Mutations in an antibody Fv modelled against a Cetobacterium glutaredoxin family protein

The target is a glutaredoxin family protein from Cetobacterium, possibly a single domain of it.

Target sequence: MKIILFTLPTCKYCIPAKELLNDRKDIKIINLESHEELAIKYGIRSVPTLIEERCNEFKSYVGLDQIQEFIKKNTYSKPCCKDN

Starting Fv, numbered sequentially along each chain: VH: EVQLQESGPSLVKPSQTLSLTCSVTGDSVTSAEWSWIRKFPGNKLEYMGYIRIFGSTGYHPSLKSRISITRDTSKNQYYLQLNSVTTEDTATYYCARIPGDYWGQGTSVTVSS VL: DIVLTQSPATLSVTPGDSVSLSCRASQSVGNGLHWYQQKSHESPRLLIKYASTLASGIPSRFSGSGSGTDFTLSINSVETEDFGMYFCQQGYGEIVTFGGGTKLEIK

Structure prediction before any mutation:
Amino acid sequence: MKIILFTLPTCKYCIPAKELLNDRKDIKIINLESHEELAIKYGIRSVPTLIEERCNEFKSYVGLDQIQEFIKKNTYSKPCCKDN
Amino acid sequence: EVQLQESGPSLVKPSQTLSLTCSVTGDSVTSAEWSWIRKFPGNKLEYMGYIRIFGSTGYHPSLKSRISITRDTSKNQYYLQLNSVTTEDTATYYCARIPGDYWGQGTSVTVSS
Amino acid sequence: DIVLTQSPATLSVTPGDSVSLSCRASQSVGNGLHWYQQKSHESPRLLIKYASTLASGIPSRFSGSGSGTDFTLSINSVETEDFGMYFCQQGYGEIVTFGGGTKLEIK
């Protein structure tokens, strides 16, 4: 499972999103600047957006409010669904 | 908090161009995909089109020949231009960021002689 | 285009009733289906995002279910402020589309 925070330099709410997640070493932060292919792949329509990807499926947490909901889940990386 | 506000004329004559402005506050117009949506008499919603983070646009197929969506990053605004309007274009026009809670109040536009 | 068909077109109920509204997509949209409420003279208000996630500030009597092509919005014990229009919206395809709406009205 991968956990990715997508950001842009012009993004006002990306700074507080990074601050909310600064304790999470398992989260990758990706600057979308010049990476339109990643925005298309994950269906990113705004930043900040956090993506939780499992077994080639993903769930989006759009904006600070949804990122806070992700934090409340207290979800950490886990092997792909094959381990069942 | 992101806020959107539509502005423009409330009355347009047939065959003219409808031009609307959406003013965005609380975030950059380049940090999201922004949309124009209209509601016809009879409570039907039509998604008109979008402008994406990287500036590409997409339009409803029935509008493709006469619609344009643009933006101005220095003013933090994005725009709708709809050419050659008819009475069938009478609607309430919304700017919006969807899926989500960010909709303007809507602006009522009547196309009439 | 992905066509969303909502049923019923009108649903007449008494406050306290529990109801379900249907949205059927012409092709799979995964979980990319959202529900909006629109009352007279107001902008649409997001209720449910991604098929089943309750939007911020929405009462827990609202819930959503489904995936793929068949989706349901449920209201447990309708309150007087719940009357109005309900729309489903998909954002999975290249262009967003809305359903035709369901009017929830007092019996």

All structures and effects on binding described here are computed predictions, not measurements.

In the first step, the variant carrying heavy G26K and S31Y is predicted to lose strength against the starting template. Both original residues lie in CDR-H1 and form backbone hydrogen bonds, heavy G26 to target Y13 and heavy S31 to the target V47 backbone. The variant cannot be placed reliably on the target. Lysine may be repelled by target K12, or tyrosine may crowd the backbone pairing. The template is kept.

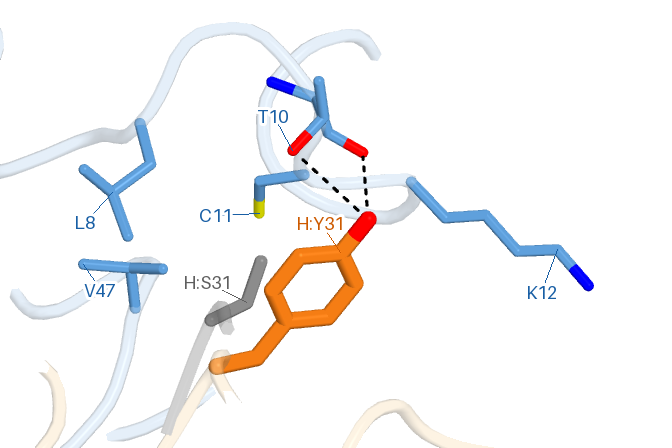
Heavy S31Y near target T10, C11 and V47, with the old side chain gray, the new one orange and target residues blue. In every panel, a dashed line is a polar contact in that particular model; the text goes by what most predictions agree on, which may be fewer bonds.

With heavy I53V and light E94S, the modelled interaction is undermined. Heavy I53 in CDR-H2 rests against target L8, R45 and S46, whereas light E94 in CDR-L3 has no stable partner. The variant's binding geometry is uncertain. The shorter valine may underfill its site, although the mutations are not separated, and neither is kept.

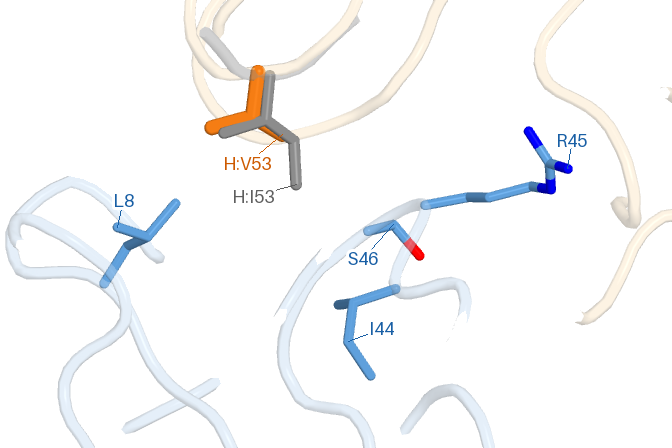
Heavy I53V beside target L8, R45 and S46.

Light E94Q is then made alone, and the predicted outcome for binding is essentially no change. Neither side chain makes a lasting target contact, which suggests that the negative charge is dispensable here. The template stands.

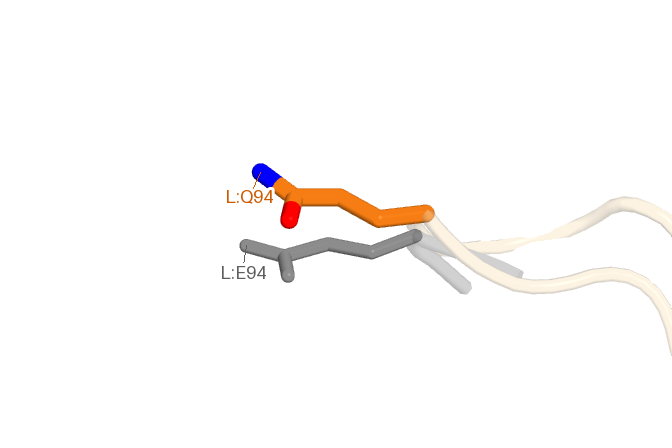
Light E94Q, with no target residue close enough to draw.

Comparing heavy E33Y plus light K49N, T53E and G91Q with the template, the predicted advantage goes to the template. Heavy E33 in CDR-H1 holds target R45 by a salt bridge, side-chain packing and a hydrogen bond between backbones, and light G91 in CDR-L3 adds a backbone hydrogen bond to the same arginine. Light K49 only grazes target Q66, and light T53 has no regular contact. No dependable binding mode emerges for the variant, which is dropped. Removing the charge partner of R45 is a plausible cause, but is not isolated.

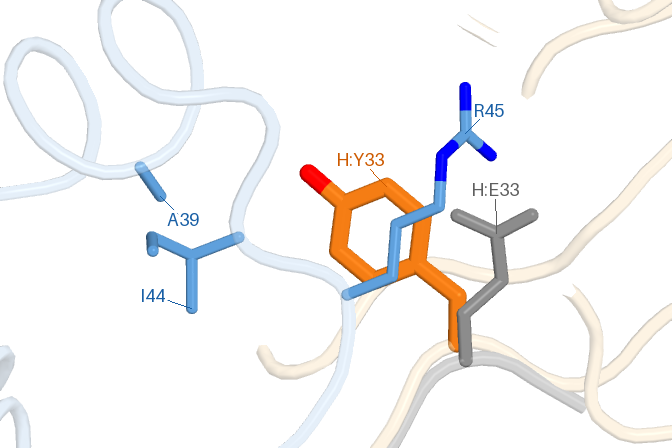
Heavy E33Y beside target I44 and R45.

The computed effect of light K49Q and Y50H on target engagement leaves it comparable to the template. Framework position 49 brushes target Q66 with either residue, while histidine in CDR-L2 gives up the tyrosine's faint contacts with target S60, V62 and Q66. This edge of the interface appears to contribute little, and the template is unchanged.

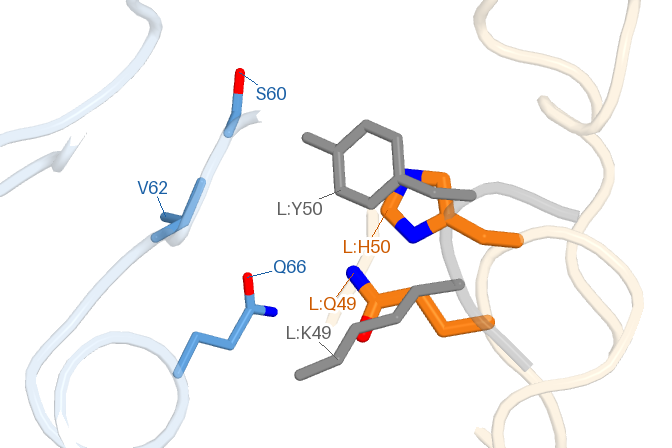
Light K49Q and Y50H near target S60, V62 and Q66.

With heavy G26E and P99Q, the binder is expected to grip the target better. Heavy E26 retains the backbone hydrogen bond to target Y13 and brings a negative charge near target K12. In CDR-H3, glutamine lies against target R45, where proline had no consistent contact, although heavy D27 loses its packing with target Y13. Either mutation could account for the gain, and both enter the template.

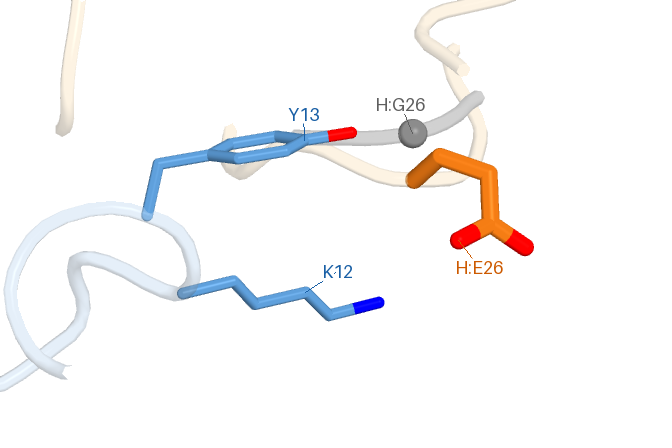
Heavy G26E beside target K12 and Y13.

The interaction made by the heavy F54N and I98W variant is predicted to lose a great deal of strength. Heavy F54 in CDR-H2 covers target L32, E33 and E36, while heavy I98 in CDR-H3 only skims target R45. The variant has no well-defined placement and is discarded. Asparagine cannot supply the ring's broad nonpolar surface, and tryptophan may be too bulky near the arginine, so either could be responsible.

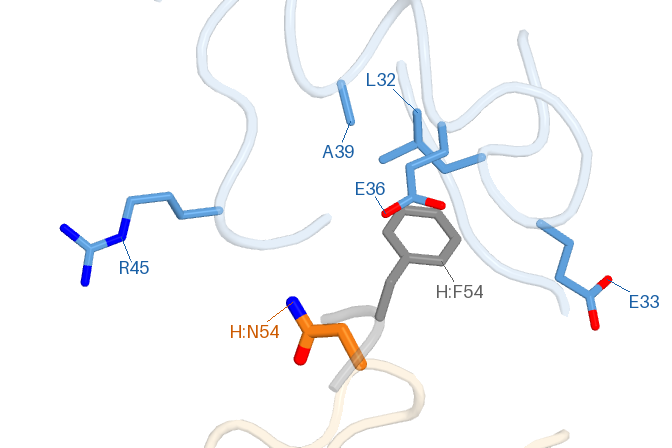
Heavy F54N near target L32, E33, E36 and A39.

With heavy R52N and light E94Q, the computed interaction is reinforced. Heavy R52 in CDR-H2 held a positive charge close to target R45, and the neutral asparagine instead lightly meets target E36. Heavy F54 gains contact with target A39, while heavy I53 loses R45 and S46. Light Q94 still has no stable partner and made little difference alone, so relief of charge repulsion is the likelier explanation. Both mutations are carried forward.

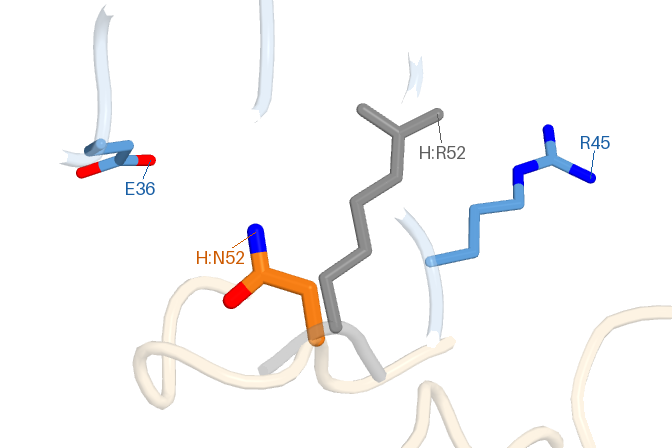
Heavy R52N near target E36 and R45.

The next step introduces heavy E26R, S28H, S31L and A32N into CDR-H1, and the predicted outcome is a decline. In the current template heavy E26 forms a salt bridge with target K12, and arginine loses both this and the bond to Y13. Histidine forfeits a faint contact with target T10, and asparagine loosens the packing against target S46. Heavy L31 keeps the backbone bond to target V47 and reaches C11 and Y13, while heavy N52 and S56 gain hydrogen bonds to target E36. The losses, notably the charge reversal beside K12, seem to outweigh these gains, and the template is retained.

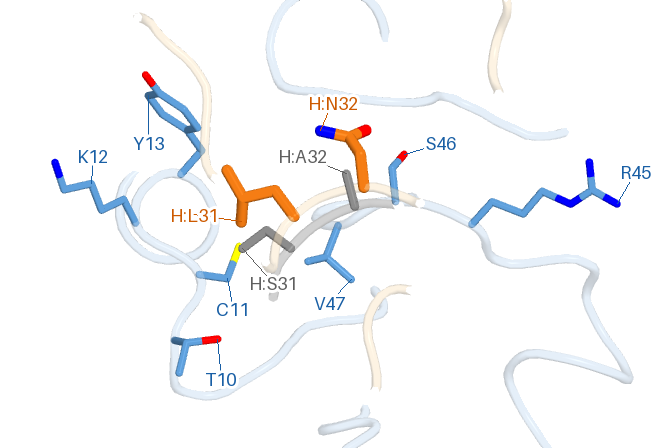
Heavy S31L and A32N near target C11, Y13, S46 and V47.

For heavy S31N and F54Y, the modelled binding comparison favors the template. Heavy N31 preserves the backbone pairing and adds packing with target C11 and V47. Heavy Y54 hydrogen bonds to the target L32 backbone and stays against E36 and A39, but no longer packs with L32 and H35. Heavy T30 also loses its hydrogen bond to target T10, and heavy I53 its contact with L8. The new contacts may come at the price of shifting both loops, and neither mutation is adopted.

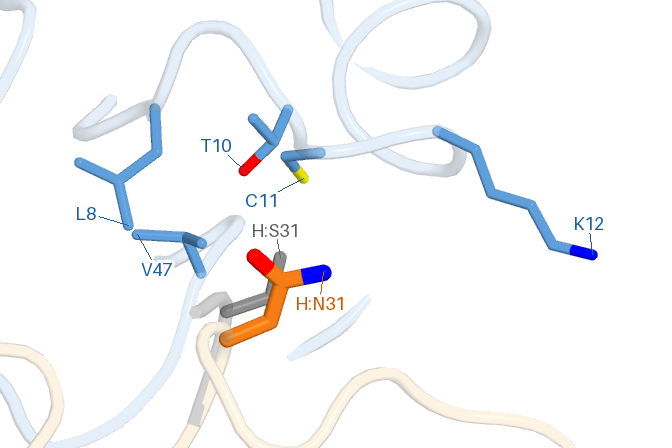
Heavy S31N near target T10, C11 and V47.

After heavy A32Y, predicted target engagement is similar to that of the template. Tyrosine sits against target S46 as alanine did, and heavy N52 gains a hydrogen bond to target E36. The position apparently has room for a ring without profiting from it, so alanine stays.

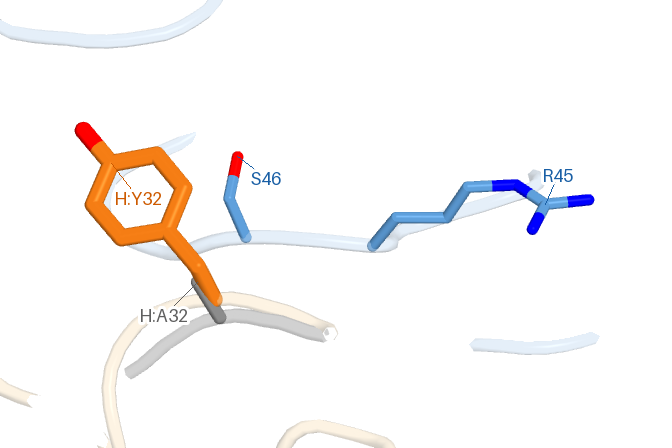
Heavy A32Y beside target R45 and S46.

With heavy W34Q, the binder is predicted to grip the target much better. Neither residue at this CDR-H1 position makes a sustained target contact. Elsewhere, heavy D27 regains its packing with target Y13, heavy S28 settles against T10, and heavy Q99 hydrogen bonds to S46. Tryptophan here normally points into the antibody domain, so replacing it may let the loops reseat, with an unknown cost to folding. The variant becomes the template.

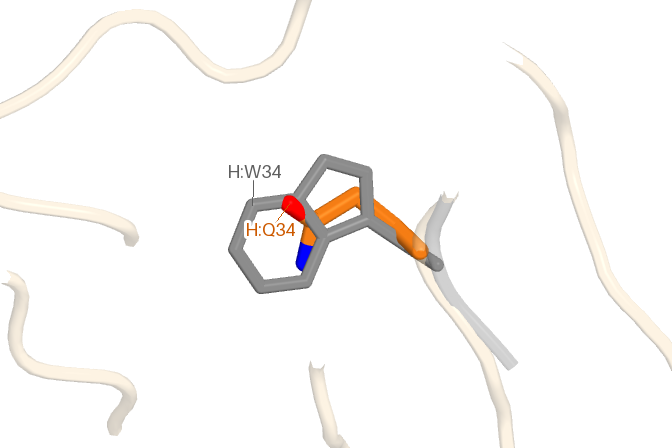
Heavy W34Q, with no target residue near enough to show.

The heavy I53Y variant loses much of the template's predicted strength. Isoleucine contacts target L8, whereas with tyrosine the position of the Fv on the target is unresolved. This single mutation suggests that the site is too confined for a large ring with a polar tip. It is not kept.

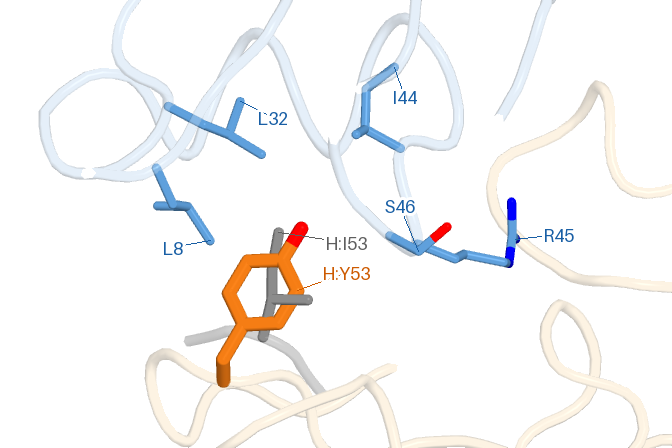
Heavy I53Y among target L8, L32, I44, R45 and S46.

With heavy I53L and light G30D, G91D and G93S, the modelled interaction is strengthened. Leucine extends the contact from target L8 to R45, S46 and V47, suggesting that its branching fits the site better. In CDR-L3, light D91 loses the backbone hydrogen bond to target R45 and remains only marginally in contact, but light S93 and Q94 now bond to that arginine through their backbones. Light D30 in CDR-L1 finds no steady partner. Heavy V2 also meets target Y13, and heavy S56 hydrogen bonds to target E36. The gain belongs to the whole set, which joins the template.

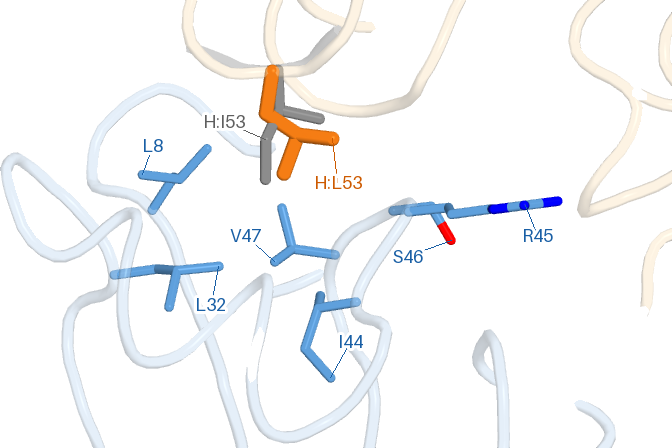
Heavy I53L beside target L8, R45, S46 and V47.

Heavy T30R and E33D are introduced together, and the expected outcome for binding is little change. Heavy R30 trades the threonine's hydrogen bond to target T10 for a salt bridge with target E33. The shorter heavy D33 keeps its backbone bond and packing with target R45 but loses the salt bridge, and light Q94 loses its bond to R45. Gains and losses may roughly cancel, and the template is kept.

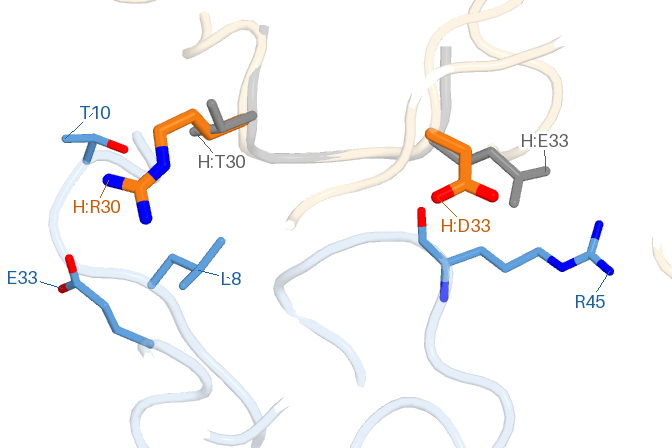
Heavy T30R and E33D near target T10, E33 and R45.

The best design carries heavy G26E, W34Q, R52N, I53L and P99Q with light G30D, G91D, G93S and E94Q. It has a confidently modelled interface and is predicted to bind far better than the starting Fv.

Final Fv: VH: EVQLQESGPSLVKPSQTLSLTCSVTEDSVTSAEQSWIRKFPGNKLEYMGYINLFGSTGYHPSLKSRISITRDTSKNQYYLQLNSVTTEDTATYYCARIQGDYWGQGTSVTVSS VL: DIVLTQSPATLSVTPGDSVSLSCRASQSVDNGLHWYQQKSHESPRLLIKYASTLASGIPSRFSGSGSGTDFTLSINSVETEDFGMYFCQQDYSQIVTFGGGTKLEIK

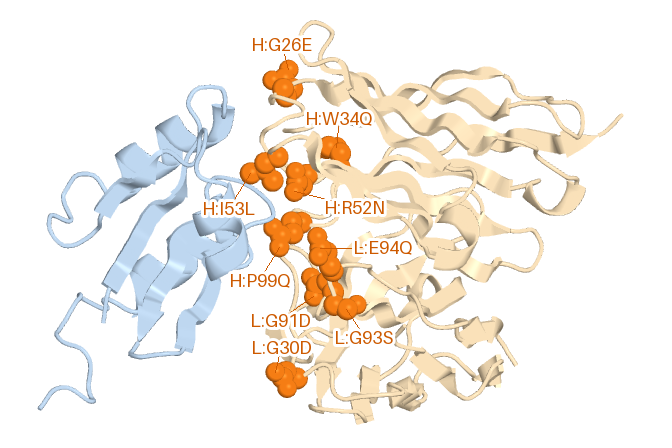
The final complex, with the target pale blue, the binder pale orange and side chains that differ from the start as orange spheres.

The predictions favor a binder organized around target R45, with an acidic residue at heavy 33, glutamine at heavy 99 and backbone hydrogen bonds from CDR-L3. They favor a medium aliphatic side chain such as leucine at heavy 53 against target L8, and phenylalanine at heavy 54 over target L32, H35, E36 and A39. In CDR-H1, the preferred pattern is glutamate at 26 facing target K12, serine at 31 pairing with the target V47 backbone, and glutamine rather than tryptophan at 34, which appears to act indirectly. Tyrosine at heavy 53 is the clearest residue to avoid. Evidence from combined mutations also argues against positive charges at heavy 26 and 52, larger residues at heavy 31, and replacing the phenylalanine at heavy 54.